An arginine-rich protein surface poses a chemical problem for a binder: its charges favor water, and covering them pays only if they find suitable partners. The target here, a lipocalin-like domain-containing protein from Alphaproteobacteria, presented such a surface along its strands and adjoining loops. Structures and outcomes alike were computed, not measured, with each substitution's effect inferred from a predicted complex.

Target sequence: MKALRSGSFAFALGVLACAAGTPEASANPFGQFTGSWSGNGTITVQDGTRERIRCRGQYRSSEGGNALKLELRCASDSYKFELQSDIAYDGGNVSGSWNETTRNVFGSLSGRASANAIQATASSVGFTAQLSLTTKGNQQRVSIRSPGSEISEVAISLARSGR

Starting binder, a 63-residue helical miniprotein: DEEEEDEQALYFFWNVHSYLDRNVTSPALRLRLLAIARRVRREYRGGGWRAAFRAFVEAARAQ

Structure prediction before any mutation:
């Protein structure tokens, strides 16, 4: 009688290759953000006045790549600020906390992230800002928009500093 | 170059703002001291520390 010796026995071993598909993408969702950054940009004050701002950022990952701690320090001729944030990644969603240390204001953030973009809403009592961080290679753009705040907009272009 | 100038400006203004925050509570005085710091930095960039010191002495005498 026909030997239905299915060759299907041989293909099952290929499924073990799924183990290969996991590491990099899921293990390091903030990988394109980590490192040292420096650059400049523009702040817009609520009256429409604009100033050049200069910035340095330090971004570190932890929790196996599922958490990002960022510190962004900036100064213009008239202003300084330092944003510190702890951001956790879960399945494309981000959540966490932010602290602006020069004014001692803090709150929560929530939003979404991909390998090269974080878009989040930062909030506290009476304050809301839209935060956008995007990377492309050794360049990053930061946008912070907070209508009604003394500084209503911050737009920064960063490059990886050092090597 | 431009990157080095931005780093120097960040270093300078961060430290000026930090010092003023620690030591000056009057907003009006803070603004005047900040204006002096900006002038001194401008003079330093144009004429070195001697020009900067002259600008500082002139500003102090006008107070």
């Amino acid at each position: 009688m026909k030997a239905l010796r299915s060759g299907s026995f041989a293909f099952a071993l290929g499924v073990l290759a799924c183990a290969a598909g996991t590491p990099e993408a899921s293990a390091n969702p903030f990988g394109q953000f980590t490192g040292s950054w420096s650059g400049n940009g523009t702040i817009t004050v609520q009256d429409g006045t604009r100033e050049r701002i200069r910035c340095r950022g330090q971004y570190r990952s932890s929790e196996g790549g599922n958490a990002l701690k960022l510190e962004l320090r900036c100064a213009s001729d008239s202003y300084k600020f330092e944003l510190q944030s702890d951001i956790a990644y879960d399945g494309g969603n981000v959540s966490g906390s932010w602290n602006e240390t020069t004014r001692n204001v803090f709150g929560s953030l929530s939003g979404r992230a991909s390998a090269n973009a974080i878009q989040a809403t930062a909030s506290s009592v009476g304050f809301t800002a839209q935060l956008s961080l995007t990377t492309k290679g050794n360049q990053q753009r930061v946008s912070i928009r907070s209508p009604g705040s003394e500084i209503s907009e911050v737009a920064i272009s960063l490059a990886r500093s050092g090597r | 170059d431009e990157e080095e100038e931005d780093e120097q400006a960040l270093y300078f203004f961060w430290n000026v703002h930090s010092y003023l925050d620690r030591n000056v509570t009057s907003p009006a005085l803070r603004l005047r001291l900040l204006a002096i710091a900006r002038r001194v930095r401008r003079e330093y960039r144009g004429g070195g520390w001697r020009a900067a010191f002259r600008a500082f002495v002139e500003a102090a005498r006008a107070q």

The binder laid its first helix across the site, with the second helix alongside. Each variant was made from the running best and compared with it. All substitutions were in the binder.

The first variant, p.Leu34Arg, changed a second-helix leucine that grazed target Asp77 and Ser78. Adding it was predicted to make binding much weaker. No reliable pose emerged despite the nearby acid, perhaps because leucine helped hold the binder's helices together.

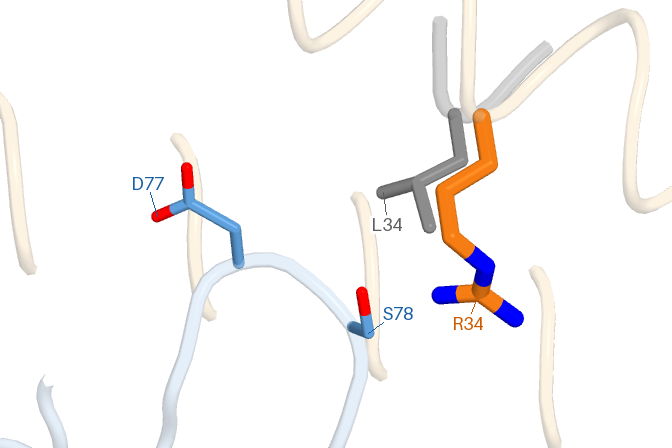
Position 34 in p.Leu34Arg, overlaid on the earlier pose near target Asp77 and Ser78, with the old side chain gray, the new orange and target residues blue. In every panel, a dashed line is a polar contact in that particular model; only those that persist from model to model count as bonds in the text.

In p.Glu3Gln/p.Phe13Tyr, the original glutamate brushed target Ser38 and the phenylalanine rested against target Asp77. Predicted binding improved greatly, and this became the running best. Gln3 lightly touched target Ser38 and Ala159, Tyr13 stayed against Asp77, and binder His17 gained a hydrogen bond to the target's Tyr79 backbone. A ring bearing a hydroxyl may suit this polar loop, though neither substitution was tested alone.

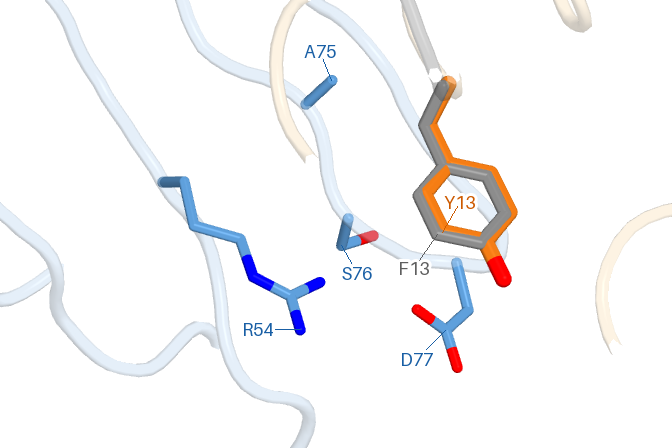
The p.Phe13Tyr substitution beside target Arg54, Ala75, Ser76 and Asp77.

Next, p.Tyr13His/p.Trp14Leu replaced that tyrosine and a tryptophan lying across target Arg73, Lys80, Phe81, Glu82 and Thr102. The variant showed far poorer predicted binding and could not be placed with confidence. Leucine probably covered too little of the tryptophan's patch, although histidine may have contributed.

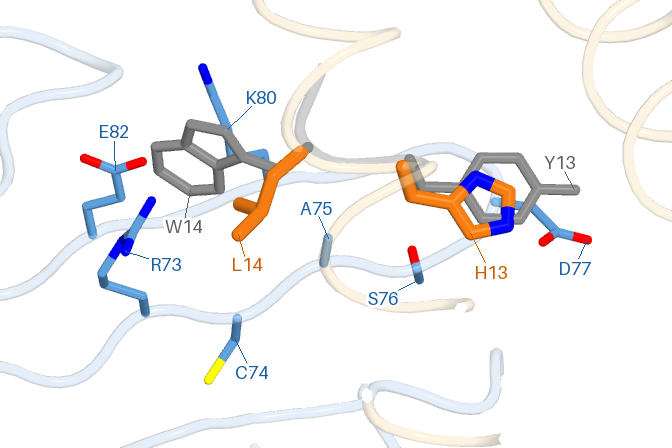
The p.Tyr13His/p.Trp14Leu pair near target Arg73, Asp77, Lys80 and Glu82.

The variant p.Asp6Leu/p.Glu7Lys/p.Tyr13Arg/p.Arg38Glu altered both ends of the site. Binder Asp6 had engaged target Asn40, Arg52 and Arg54, Glu7 had paired with target Arg56, and Tyr13 and Arg38 had leaned on target Asp77. This form was expected to grip far less tightly. Its pose was uncertain, plausibly because it removed acids facing arginines and put an acid beside an aspartate.

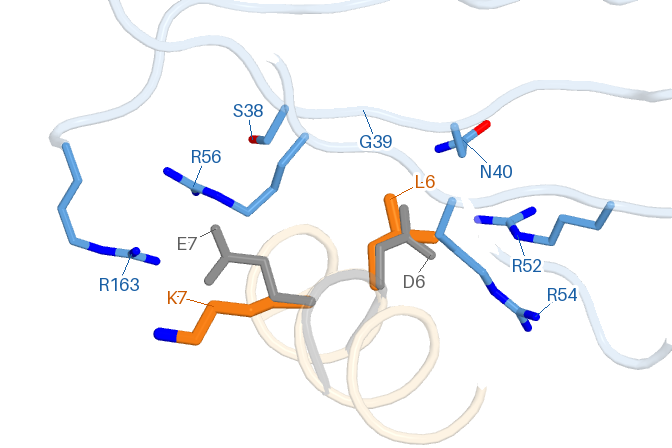
The p.Asp6Leu/p.Glu7Lys substitutions, overlaid on the earlier pose near target Asn40, Arg52, Arg54 and Arg56.

The substitution p.Arg22Glu reversed a first-helix charge that had no lasting target contact. Introducing it was predicted to weaken binding. Glu22 also stayed clear of the target, and binder Arg38 gained a salt bridge to target Asp77, so the contacts did not explain the loss.

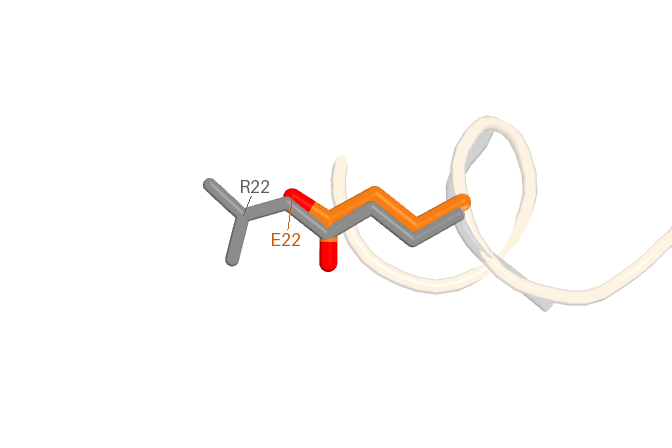
The p.Arg22Glu substitution, with no target residue close enough to draw.

In p.Asp6Glu/p.Leu10Phe/p.Tyr13Gln/p.Arg38Phe, positions 6, 13 and 38 changed again, along with a leucine seated on target Arg54, Cys55, Arg56, Cys74 and Ala75. Computed binding worsened. Glu6 paired with target Arg52 and Arg54 but lost Asn40, while Phe10 traded Cys55 for Arg73. Gln13 hydrogen-bonded to target Arg54 and Asp77, and Phe38 rested on Asp77. Binder Trp14 exchanged target Thr102 for Cys74, suggesting that the combined changes unsettled the helix's fit.

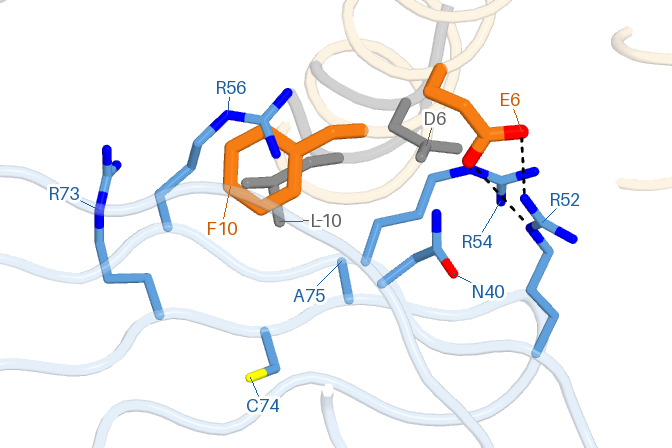
The p.Asp6Glu/p.Leu10Phe substitutions among target Asn40, Arg52, Arg54, Arg56, Cys74 and Ala75.

The pair p.Glu7Asp/p.Trp14Phe shortened the acid bridging to target Arg56 and shrank the ring spanning target Arg73 to Thr102. This variant showed much poorer modelled binding. Asp7 only skimmed target Ser38 and Arg56, while Phe14 reached Ala75 but lost Phe81 and Thr102. Reduced reach at either position could have been responsible.

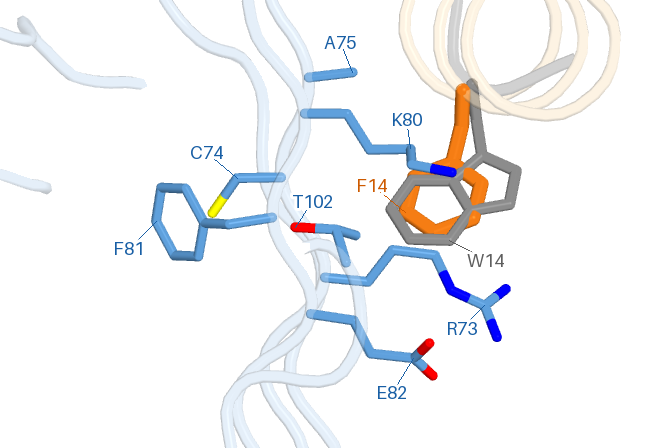
The p.Trp14Phe substitution among target Arg73, Lys80, Phe81, Glu82 and Thr102.

With p.Ala9Ser, a hydroxyl was added to a methyl group resting on target Arg54. The serine form was predicted to hold the target far less tightly. Ser9 kept that contact, and binder Gln3 and Glu7 gained hydrogen bonds to target Ser38, but binder His17 lost its bond to the Tyr79 backbone. Serine's lower helix propensity, or its poorer match to arginine's hydrocarbon stem, may have mattered.

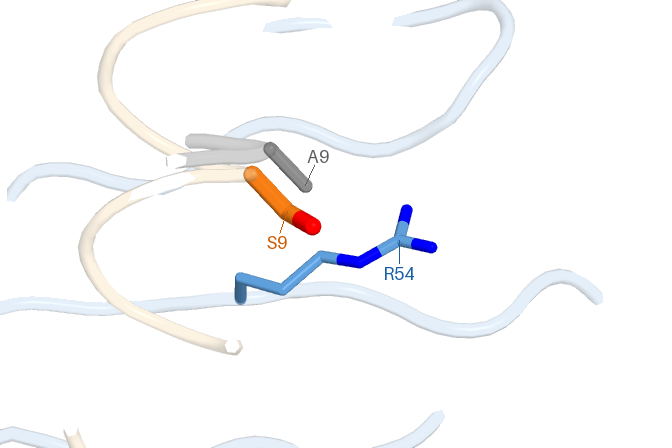
The p.Ala9Ser substitution against target Arg54.

The substitution p.Tyr11Asp replaced a ring in slight contact with target Arg56 and Arg163. Adding it was expected to make binding tighter, and it was carried into the running best. Asp11 formed a salt bridge with Arg56, and binder Glu7 gained a hydrogen bond to target Ser38. A loosely placed ring had apparently given way to a useful countercharge.

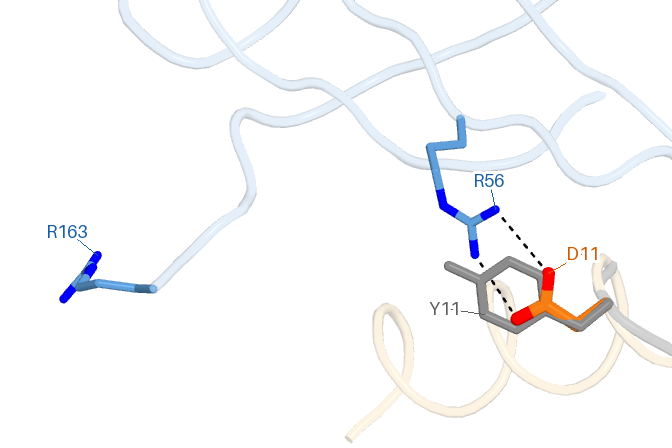
The p.Tyr11Asp substitution near target Arg56 and Arg163.

Then came p.Glu2Asp/p.Asp6Glu/p.Ser18Asp/p.Arg41Trp. Binder Glu2 and Asp6 had hydrogen-bonded to target Asn40 and Ser18 to target Lys80, while Arg41 sat near the like charge of target Arg54. Predicted binding worsened sharply. Glu6 bridged to target Arg52 and Arg54, and Asp18 to Lys80, but Asp2 and Trp41 found no stable partner. The new salt bridges seemingly could not offset losing the Asn40 bonds, the Glu7 bridge to target Arg56 and the His17 bond to target Tyr79.

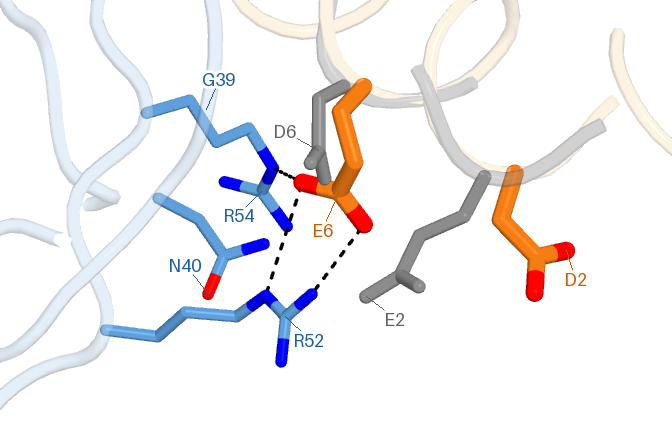
The p.Glu2Asp/p.Asp6Glu substitutions near target Gly39, Asn40, Arg52 and Arg54.

In p.Ala9Tyr/p.Tyr13Asn, the alanine on target Arg54 grew and the tyrosine on target Asp77 shrank. The variant showed essentially unchanged predicted binding and was not kept. Tyr9 lay against target Arg54 and Ser76 and hydrogen-bonded to Asp77, while Asn13 only brushed that region. The ring may have taken over the same job from one helical turn away.

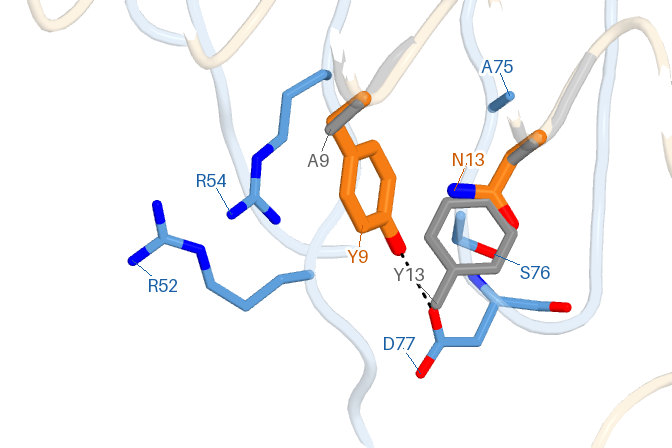
The p.Ala9Tyr/p.Tyr13Asn pair beside target Arg54, Ser76 and Asp77.

The substitution p.Arg22Glu recurred, now alongside Asp11, with binder Arg22 still lacking a steady target partner. This form was modelled as gripping much less tightly. Glu22 found no partner either, and binder His17 lost its bond to target Tyr79. Both results at this position suggested an indirect effect, perhaps repulsion from the binder's own Asp21.

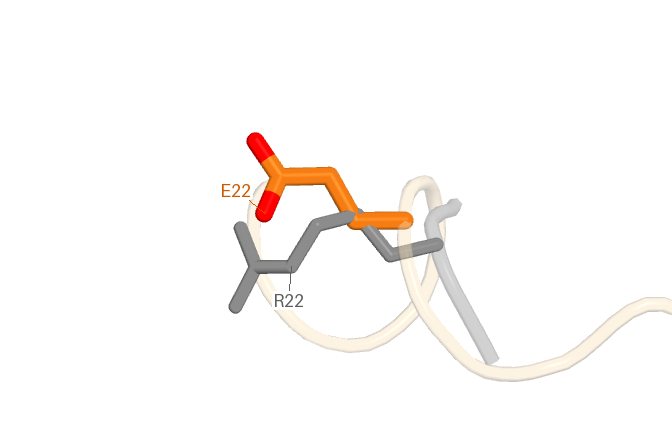
Binder position 22 in p.Arg22Glu, too distant from the target for any of its residues to appear.

The pair p.Asp6Ala/p.Glu7Asp trimmed an acid contacting target Asn40 and Arg54 and another contacting target Ser38 and Arg56. Together these were predicted to make binding weaker. Ala6 only grazed Arg54, Asp7 kept Arg56 but lost Ser38, and binder Gln3 lost a bond to the target's Arg160 backbone. This end of the helix probably needed its hydrogen bonds as well as its charge.

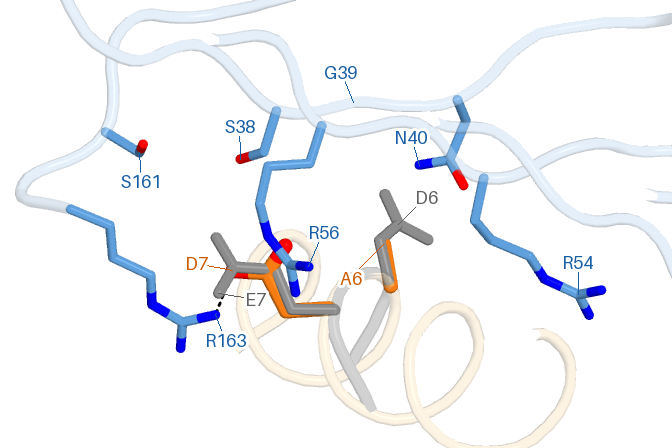
The p.Asp6Ala/p.Glu7Asp pair near target Ser38, Asn40, Arg54 and Arg56.

In p.Asp6Glu/p.Ala9Ser, both original residues lay against target Arg54, with the aspartate also bonded to target Asn40. Computed binding fell steeply, leaving no dependable pose. Serine had already been costly alone, so glutamate's share could not be judged.

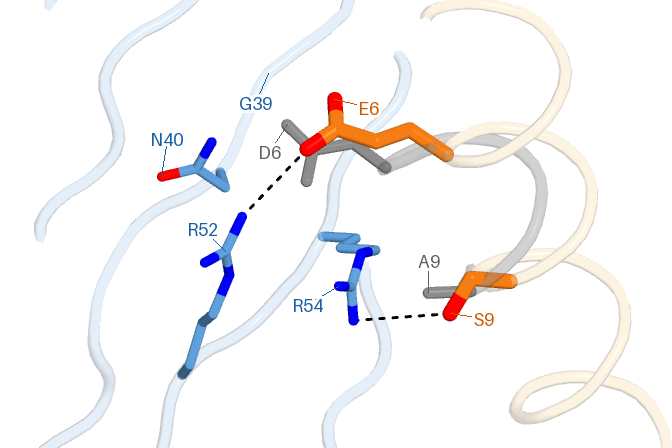
The p.Asp6Glu/p.Ala9Ser pair near target Asn40, Arg52 and Arg54.

The variant p.Asp6Gln/p.Arg38Thr neutralized that same aspartate and shortened the second-helix arginine resting on target Asp77. It showed far poorer predicted binding, with no trustworthy placement. Each substitution removed a charge complementary to its surroundings, which may have loosened both ends of the interface.

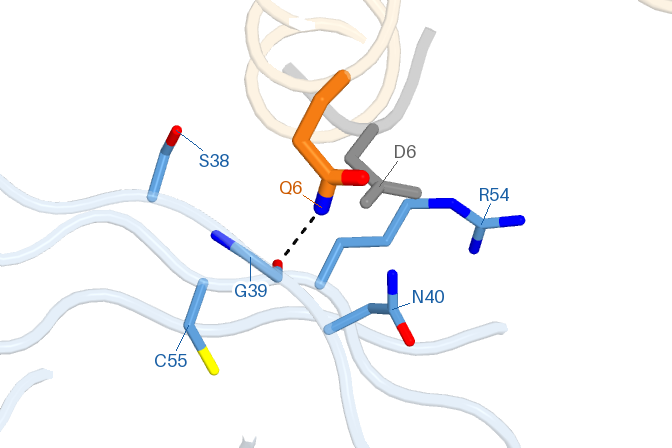
The p.Asp6Gln substitution near target Ser38, Asn40 and Arg54.

The set p.Glu2Ile/p.Gln3Arg/p.Asp6Ser/p.Ala9Pro reworked the start of the first helix. Binder Glu2 and Asp6 had bonded to target Asn40, Gln3 to target Ser38 and the Ala159 and Arg160 backbone, and Ala9 had touched target Arg54. This form was expected to grip far more weakly, and its position was unresolved. Proline likely disrupted the helix, while the other changes made it less acidic opposite a basic surface.

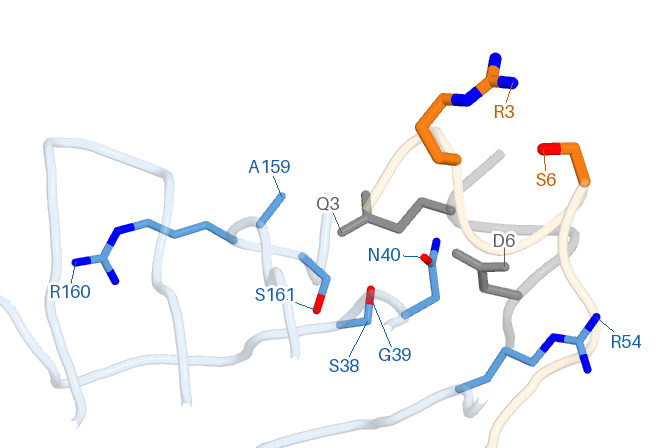
The p.Gln3Arg/p.Asp6Ser substitutions, overlaid on the earlier pose near target Ser38, Asn40, Arg54 and Arg160.

In p.His17Leu/p.Arg41Trp/p.Gly47Leu/p.Ala62Arg, the histidine had bonded to the backbone of target Ser76, Asp77 and Tyr79 and rested along Ser78 to Lys80. Binder Arg41 lay near target Arg54, while Gly47 and Ala62 had no regular target contact. Adding these substitutions was predicted to tighten binding, and all were kept. Leu17 nestled against target Ser78, Tyr79 and Lys80 without hydrogen bonds, and the other new residues stayed off the target. Binder Gln3 and Ser18 lost their bonds to target Arg160 and Lys80, respectively. Nonpolar contact, relief of charge repulsion or a steadier fold could each have helped, but none was isolated.

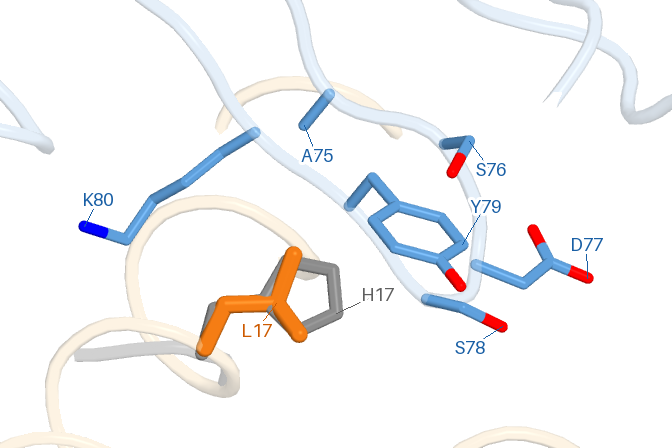
The p.His17Leu substitution beside target Ser76, Asp77, Ser78, Tyr79 and Lys80.

That variant was the overall best, with a confidently modelled interface and much better predicted binding than the start. It carried p.Glu3Gln/p.Tyr11Asp/p.Phe13Tyr/p.His17Leu/p.Arg41Trp/p.Gly47Leu/p.Ala62Arg.

Final sequence: DEQEEDEQALDFYWNVLSYLDRNVTSPALRLRLLAIARRVWREYRGLGWRAAFRAFVEAARRQ

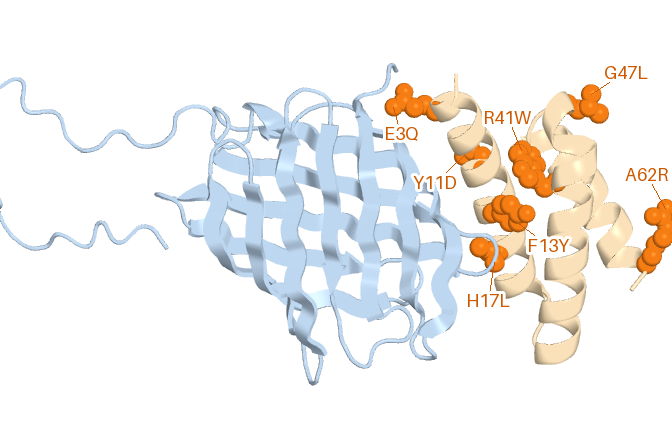
The final complex, with the target pale blue, the binder pale orange and side chains differing from the start as orange spheres.

The predictions favored a helix with well-placed acids around a nonpolar center. Binder Asp6 served target Asn40 and Arg52, Asp11 paired with target Arg56, and Asp21 with target Lys80, while Gln3 and Glu7 hydrogen-bonded to target Ser38. In the center, binder Ala9 and Leu10 covered the strand around target Arg54, and Trp14 spanned the patch around target Lys80 and Phe81. The target's Asp77 loop suited a tyrosine at binder position 13, or possibly 9, flanked by binder Leu17 and Arg38.

The predictions disfavored binder Ser9, Glu22 and Arg34, each costly on its own. Every variant that replaced binder Asp6, Glu7 or Trp14 also fared worse, though always with other substitutions present. Extra salt bridges were no guarantee of a gain: the favored designs matched the target's charges while preserving the fit of the helix.